The binder covered a patch of its target, an AsnC family transcriptional regulator from Halobacteria, where a helix lies beside the exposed edge of a β-strand. The surface there mixes hydrophobic side chains with several acidic ones. Every structure and outcome below reflects what a computational model made of the interface, and none was measured in a lab.

Target sequence: MSSYQLDEVDKAIIHFLQKDARNNTTTEIAAEVDVSASTVGNRINQLEDEGVIEGYNPNLNYEQAQLPLHIMFVCSAPVAKQTQLAEEALDVFGVVNVREMLSGTRNIRVETISREFDEIERSVQELDALGLEIETSEIIKQEYTRPFDHFGSDLLED

Starting minibinder, 80 residues: SRYRRNRLRANLLLRDMFRQAVELAQANRLDLEIASFFFLPGARAEVRAELSGNVTDAARAELERIVADTKAEAERTLRA

Predicted structure:
């Protein structure tokens, strides 16, 4: 699979969408990067088609949505099945995130969101049924994220 | 297979351990700093939970009991 090469317009579009994808219109982005709104629209479509933009999702505070239990499971899968099992793990009850690690053991990390403690048992049983061996289970206290922020600063200095 | 089944059963203790630790923290208006469960070689388990804030001796002792009871039951389960 070949990578897509971002140009200056692509980078600026990504920068503005990372700041506020919901409220930055193509017209507003176009004004900032001095191209037409139709150019911005076409580039967004291209970024989506090439897989640079994989989707748009709200960031949720699950606790405020009455889903307070955030648990991380560190699992081991046989290396030959690692990718297959990581993809199947997305269908496990409560799973919101799966990571593959470059390792021979402890090579799949799964995060679940639950309303109540009884639901943890279901998630554990389903992970086990796939053939994942759970090594560690931890309640996640808090998560802090921000997007990569170097697309825009270098591009907008002119 | 027997060991794998025993590990699954021991892992299911997470629900009760996590519930007890969270309820203890809430009842004492404290924060739960750590709540985790690890399998170790030799049919052993590490169970950890810690509170932060103005932790009384009574709350600390009760948390230590929850952890110790969970660890003992997990290790019995692993050896069954």
């Amino acid at each position: 699979m070949s990578s897509y090469q971002l140009d200056e317009v692509d980078k600026a579009i990504i920068h503005f969408l990372q700041k506020d994808a919901r409220n930055n219109t193509t017209t507003e982005i176009a004004a900032e990067v001095d191209v037409s709104a139709s150019t911005v629209g076409n580039r967004i479509n291209q970024l989506e088609d090439e897989g640079v933009i994989e989707g748009y999702n709200p960031n949720l505070n699950y606790e405020q949505a009455q889903l307070p239990l955030h648990i991380m499971f560190v699992c081991s899968a046989p290396v030959a099945k690692q990718t297959q099992l990581a993809e199947e793990a997305l269908d496990v009850f409560g799973v919101v995130n799966v990571r593959e690690m470059l390792s021979g053991t402890r090579n799949i990390r799964v995060e679940t969101i639950s309303r109540e403690f009884d639901e943890i048992e279901r998630s554990v049983q389903e992970l086990d049924a796939l053939g994942l061996e759970i090594e560690t289970s931890e309640i996640i206290k808090q998560e802090y994220t921000r997007p990569f922020d170097h697309f825009g600063s270098d591009l907008l200095e002119d | 297979s027997r060991y794998r089944r025993n590990r699954l059963r021991a892992n299911l203790l997470l629900r009760d351990m996590f519930r007890q630790a969270v309820e203890l923290a809430q009842a004492n208006r404290l924060d739960l700093e750590i709540a985790s469960f690890f399998f170790l070689p030799g049919a052993r388990a590490e169970v950890r939970a810690e509170l932060s804030g103005n932790v009384t001796d009574a709350a600390r002792a009760e948390l230590e009991r929850i952890v110790a009871d969970t660890k003992a039951e997990a290790e019995r389960t692993l050896r069954a």

The binder's first helix lay across this patch, with Arg4 and Arg7 meeting target Asp128, Glu133 and Glu135 at one end, and Phe18, Arg19 and Val22 gathered around target Phe117 at the other. Its first strand paired with the target's strand through backbone hydrogen bonds from binder Ala35, Phe37 and Phe39. Each variant was made from, and compared with, the parent sequence, meaning the best design at that point.

## Variant 1: F18M

Per the prediction, F18M appeared to compromise binding severely. Phe18, on the binder's first helix, had nestled among target Ile71, Phe117, Ser137, Glu138 and Ile139, spanning helix and strand. With methionine, the binder could not be placed reliably. A flexible chain is probably a poor substitute for a broad, rigid ring here, even though both are hydrophobic. Phe18 stayed.

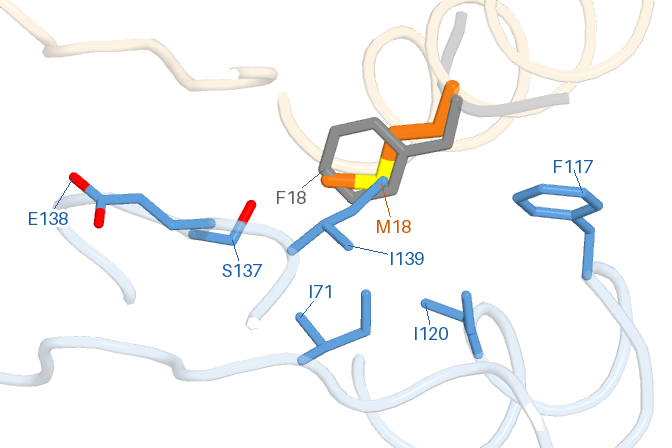
F18M, with the old side chain in gray, the new one in orange, and target residues including Ile71, Phe117 and Ile139 in blue. The close-ups each come from a single predicted structure, whose polar contacts are dashed; the text goes by what most predictions agree on, which may be fewer bonds.

## Variant 2: R19N

The predicted binding outlook for R19N was strongly negative. Binder Arg19, next along the helix, had rested against target Phe117, and the asparagine variant gave no trustworthy binding mode. Arginine can lay its long chain and flat charged tip against an aromatic ring, whereas asparagine may simply have been too short. The change was dropped.

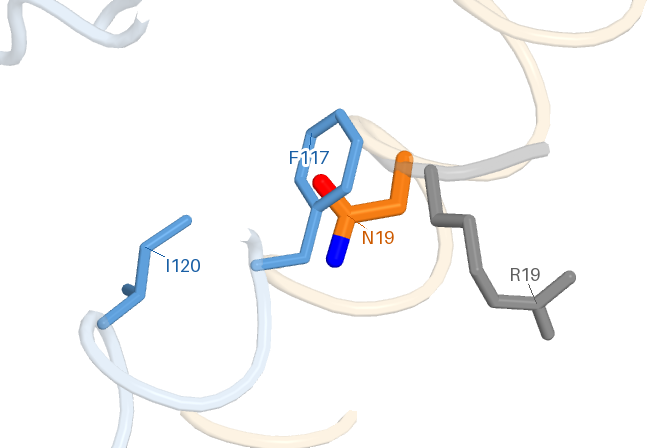
R19N, laid onto the earlier design's pose, with target Phe117 and Ile120.

## Variant 3: R4Q

With R4Q, modelled binding went down sharply. Near the start of the binder helix, Arg4 had formed a salt bridge with target Asp128, hydrogen-bonded to that residue's backbone and touched target Gly131. The variant's placement was too uncertain to read new contacts from. Glutamine can donate hydrogen bonds but is shorter and neutral, so the loss of charge or reach was a likely cause. Arg4 was retained.

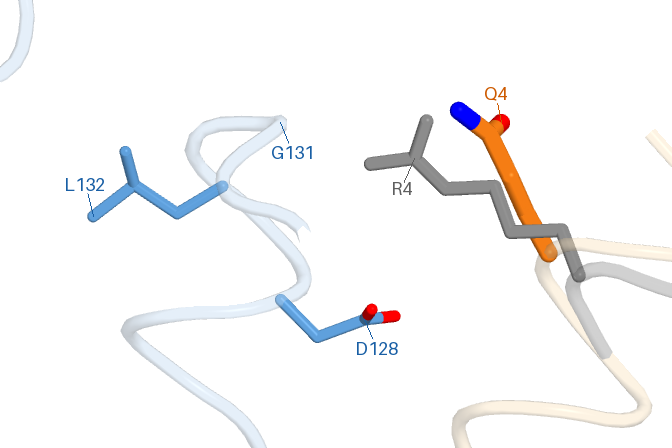
R4Q beside target Asp128, Gly131 and Leu132.

## Variant 4: R15V

In silico, R15V raised affinity for the target. Arg15, midway along the binder helix, had leaned on target Phe117 and Asp118 and made salt bridges with Asp118 and Glu121. Valine gave these up and settled against target Ile120, while binder Leu8 gained contact with target Gln125.

Exposed salt bridges often contribute little, because both partners are already comfortable in water. A compact hydrophobic group next to Ile120 seems to have been worth more. R15V entered the parent sequence.

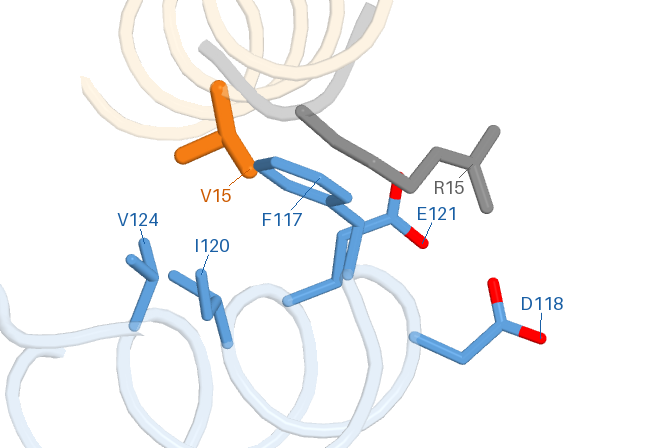
R15V among target Phe117, Asp118, Ile120, Glu121 and Val124.

## Variant 5: L8I

Against the parent sequence, L8I was predicted to bind more weakly. Binder Leu8 had reached both Gln125 and Asp128 on the target helix, but isoleucine kept only Asp128. The two side chains are isomers, so shape was the probable issue: isoleucine branches closer to the backbone and carries less bulk at its tip. Leu8 stayed.

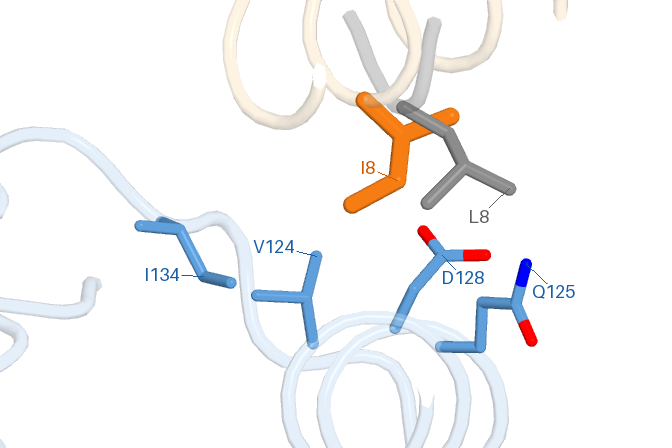
L8I with target Val124, Gln125, Asp128 and Ile134.

## Variant 6: V15W

V15W, when placed in the parent sequence, shifted computed binding very unfavorably. Binder Val15 had fitted against target Ile120, while tryptophan left the model without a dependable complex. Hydrophobicity alone was apparently not enough at this helix position, and the large indole ring may have held the two surfaces apart. Valine was kept.

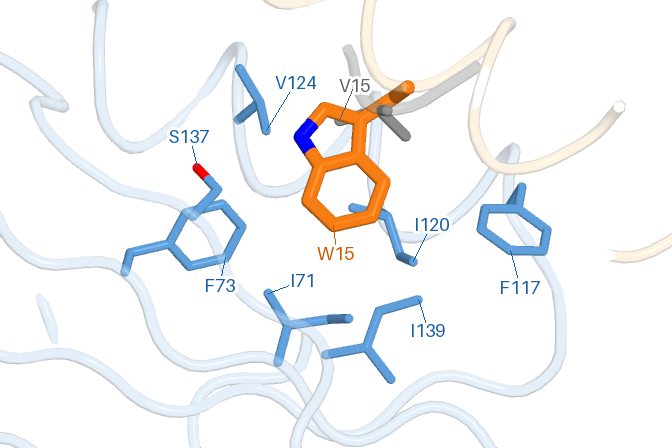
V15W with surrounding target residues, including Phe73, Phe117, Ile120 and Val124.

## Variant 7: F38S

According to the model, F38S appeared to boost binding greatly. On the binder strand, Phe38 had lain over target Thr136 and Glu138. Serine kept contact with Thr136 and added a hydrogen bond to it. Elsewhere, binder Asn11 picked up target Val124, while binder Arg4 lost target Gly131 and binder Arg7 lost its salt bridge to target Glu135.

This face of the target strand is polar, and a small hydroxyl group plausibly suited it better than a bulky ring. F38S was carried forward alongside R15V.

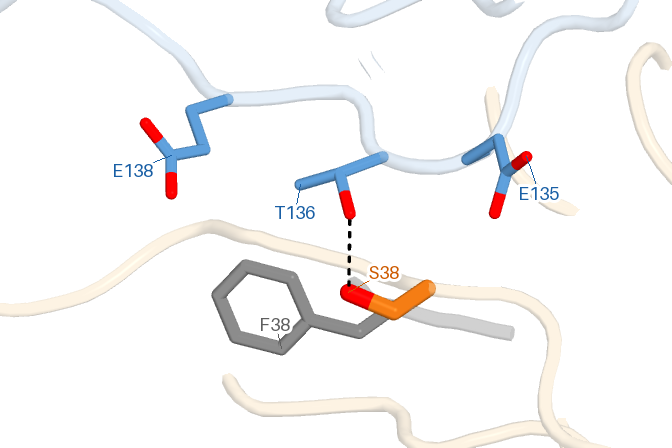
F38S opposite target Glu135, Thr136 and Glu138.

## Variant 8: F18S

For F18S, the computed outlook was much worse binding. In the parent sequence, binder Phe18 contacted target Ile71, Ser137, Glu138 and Ile139, whereas serine only grazed Ile139. Binder Arg7 regained target Glu135, and binder Leu8 replaced Asn11 against target Val124.

The same substitution that had helped on the polar strand face probably left a hydrophobic hollow unfilled here. Together with F18M, this argued for a large aromatic side chain, and Phe18 remained.

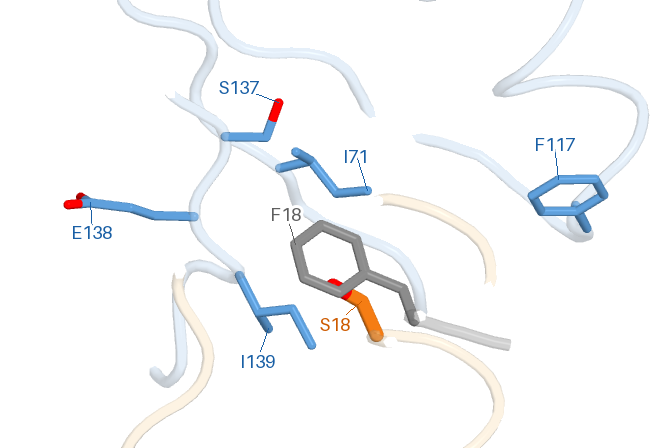
F18S with target Ile71, Phe117, Ser137, Glu138 and Ile139.

## Variant 9: L32M

With L32M, predicted binding stayed about where it was. Leu32, in a binder loop, had only brushed target Ile139, and methionine made no lasting contact. Binder Tyr3 gained packing against target Glu133, and binder Phe18 traded target Ile71 for Phe117. The loop position seemed too peripheral for this swap to matter, and it was not adopted.

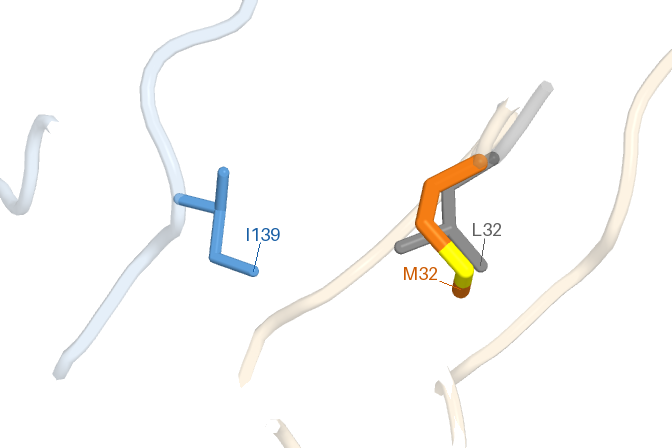
L32M near target Ile139.

## Variant 10: L14A

In the calculations, L14A increased affinity. Leu14 on the binder helix had touched target Ser137 in the starting design but by now had no consistent partner, and alanine merely skimmed Ser137. The other differences lay farther off. Binder Tyr3 packed against target Glu133, Arg7 recovered its salt bridge to target Glu135, and Val15 reached target Phe117. Meanwhile, binder Asn11, Phe18 and Phe37 lost packing against target Val124, Ile71 and Ser137, respectively.

A smaller side chain may have let the helix settle differently, though these mixed shifts did not clearly explain the gain. L14A joined the parent sequence.

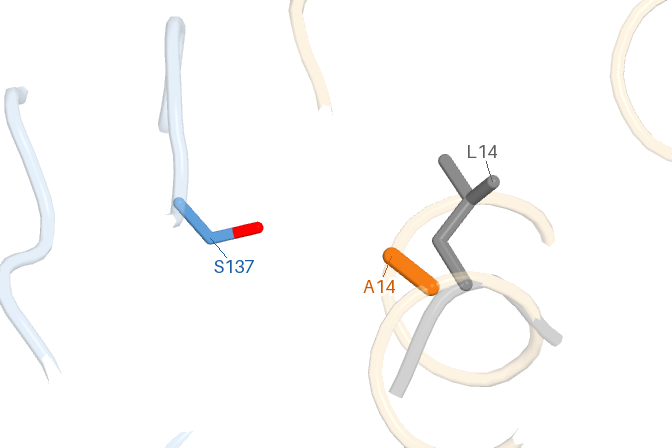
L14A next to target Ser137.

## Variant 11: R7E

Compared with the parent sequence, R7E was far weaker in predicted binding. Binder Arg7 had packed against target Glu133, formed salt bridges with Glu133 and Glu135, and hydrogen-bonded to the backbone of Ile134. Glutamate lost all of that and put a negative charge close to Glu133, with which binder Tyr3 also lost contact.

Repulsion probably compounded the missing interactions, and a new salt bridge between binder Glu33 and target Lys141 did not compensate. The change was discarded.

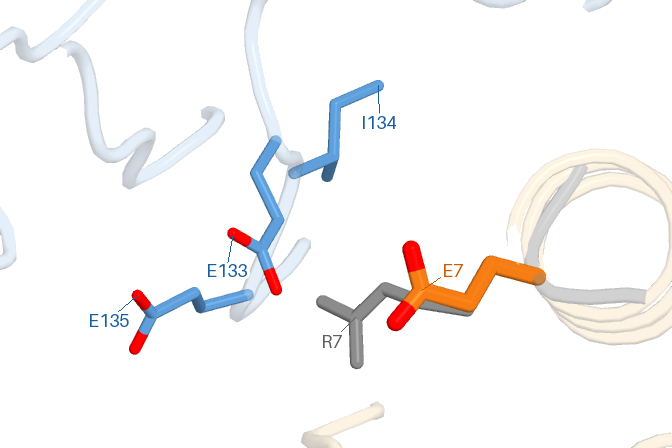
R7E facing target Glu133, Ile134 and Glu135.

## Variant 12: Y3R

Introduced into the parent sequence, Y3R left modelled binding essentially unchanged. Tyr3, at the start of the binder helix, had touched and hydrogen-bonded to target Glu133. Arginine made a salt bridge to the same residue, and binder Arg4 added packing against target Asp128. This looked like an even trade between two ways of engaging a carboxylate, and Tyr3 stayed.

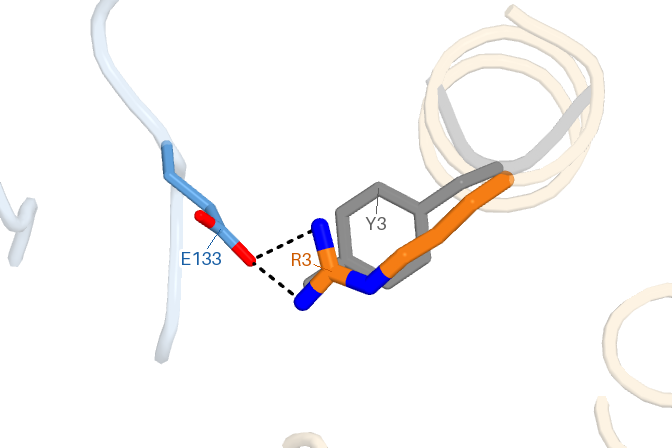
Y3R alongside target Glu133.

## Variant 13: A14N

As predicted by the model, A14N appeared to undermine binding badly. Binder Ala14 had sat just within reach of target Ser137, and with asparagine no convincing complex emerged. Since alanine had also outperformed leucine, space may be limited here. Asparagine is also a poorer helix former, which could have added to the cost. Alanine was retained.

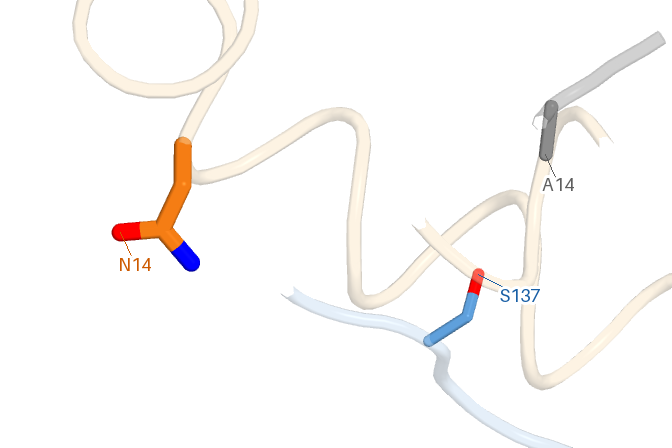
A14N, laid onto the earlier design's pose, with target Ser137.

## Variant 14: N11D

The modelled binding outlook for N11D was very poor. Asn11 on the binder helix had rested against target Ile134, whereas aspartate hydrogen-bonded to target Ser137. Binder Leu8, Leu12 and Val15 gained contacts with target Val124, Phe117 and Phe73, respectively, while binder Tyr3, Leu8 and Val15 lost packing against target Glu133, Gln125 and Glu121.

Aspartate is nearly the same size as asparagine, so charge was the likely problem. Partly burying a carboxylate against an acidic target can cost more than a hydrogen bond returns. Asn11 stayed.

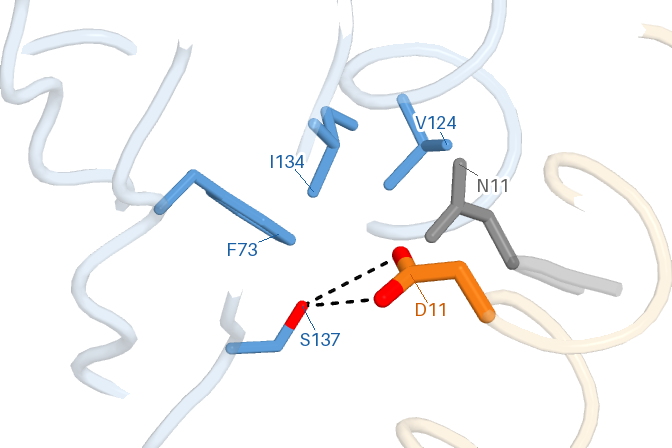
N11D with target Phe73, Val124, Ile134 and Ser137.

## Variant 15: L32I

With L32I, computed binding held roughly steady. Binder Leu32's glancing contact with target Ile139 gave way to no persistent contact at all. As with methionine, the interface seemed indifferent to which of these similar hydrophobic residues occupied the loop. The parent sequence kept leucine.

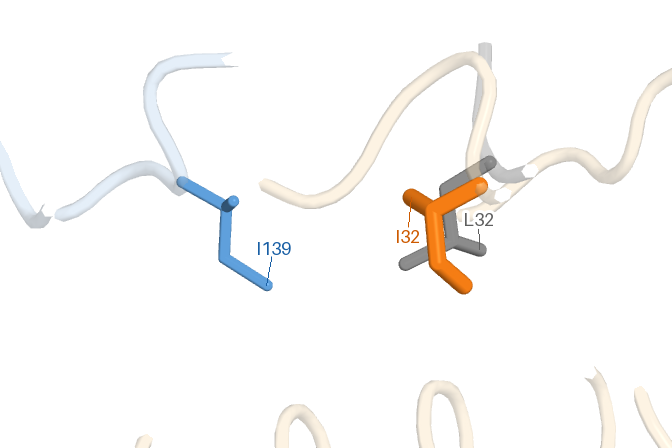
L32I near target Ile139.

## Variant 16: A35E

In silico, A35E lowered affinity substantially. On the binder strand, both alanine and glutamate touched target Ile139 and made a backbone hydrogen bond with it, and binder Ser38 even gained packing against target Thr136. The contacts therefore did not explain the drop. One possibility was the cost of holding a charge beside a hydrophobic residue on an already acidic surface. Ala35 was kept.

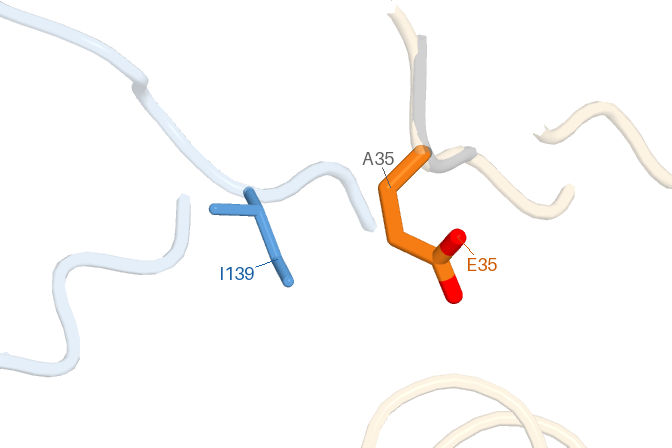
A35E against target Ile139.

## Variant 17: R4K

Set against the parent sequence, R4K was about equivalent in predicted binding. Lysine preserved binder Arg4's salt bridge to target Asp128 and the hydrogen bond to its backbone, and also packed against it. Read together with R4Q, this suggested that the position needed a long, positively charged side chain, with either one serving. The change was not carried forward.

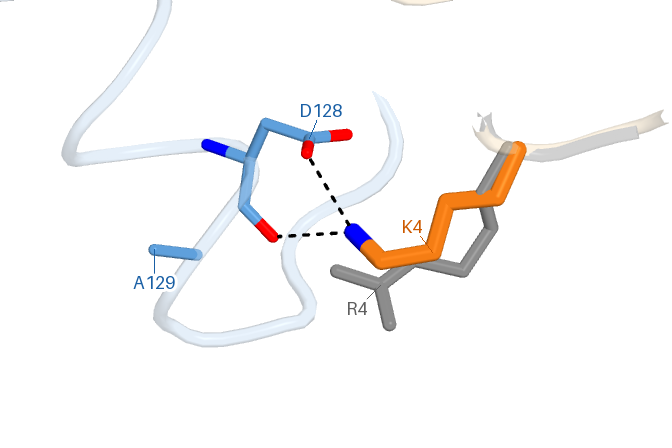
R4K beside target Asp128 and Ala129.

## Variant 18: F37Y

F37Y, placed in the parent sequence, left expected binding about where it had been. Both residues made the same backbone hydrogen bond from the binder strand to target Ser137. Because that contact ran through the main chain, an extra hydroxyl on the ring presumably had little to affect. Phe37 stayed.

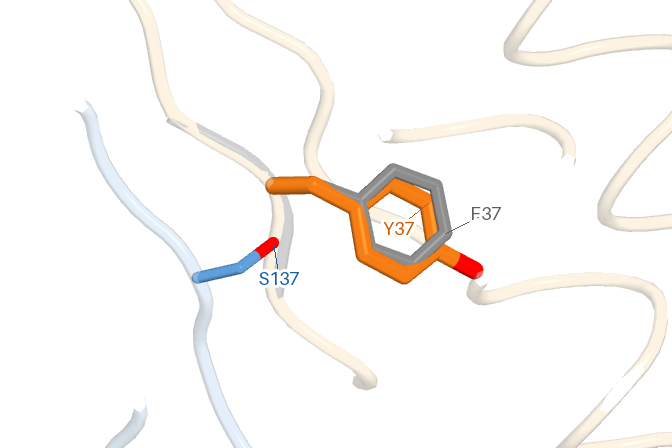
F37Y opposite target Ser137.

## What this target wants from a binder

The best design combined L14A, R15V and F38S. It was predicted to bind far better than the starting design, and its interface was modelled with confidence.

Final sequence: SRYRRNRLRANLLAVDMFRQAVELAQANRLDLEIASFSFLPGARAEVRAELSGNVTDAARAELERIVADTKAEAERTLRA

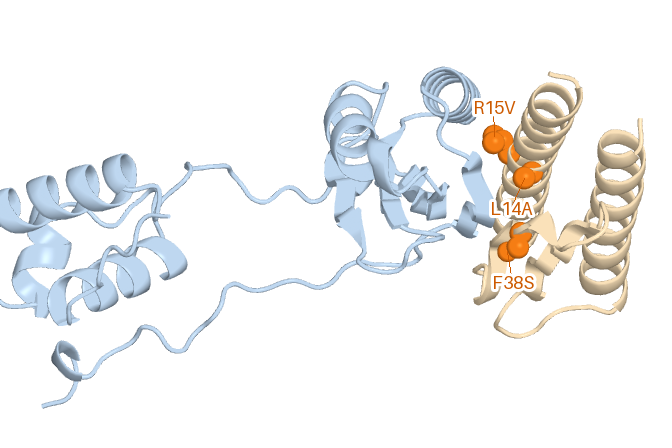
The final complex, with the target in pale blue, the binder in pale orange, and the side chains changed by L14A, R15V and F38S as orange spheres.

At the start of the binder helix, the predictions favored positive charge facing the target's acidic residues: arginine or lysine at position 4 for Asp128, and arginine at position 7 for Glu133 and Glu135. Either tyrosine or arginine served at position 3.

Farther along, they favored closely fitted shapes: leucine at 8, neutral asparagine at 11, a small alanine at 14, a compact valine at 15 against target Ile120, and phenylalanine at 18 between the target's helix and strand. The long side chain of binder Arg19 was preferred beside target Phe117. Binder Leu12 and Val22 also made contact but were never varied.

On the binder strand, the favored arrangement was backbone pairing through positions 35, 37 and 39, with alanine at 35 and a small hydrogen-bonding serine at 38 facing target Thr136. Position 37 and loop position 32 tolerated conservative swaps.

The predictions disfavored negative charge at binder positions 7, 11 and 35, a neutral replacement at 4, β-branching at 8, larger residues at 14 and 15, a bulky ring at 38, a shorter side chain at 19, and loss of the aromatic ring at 18.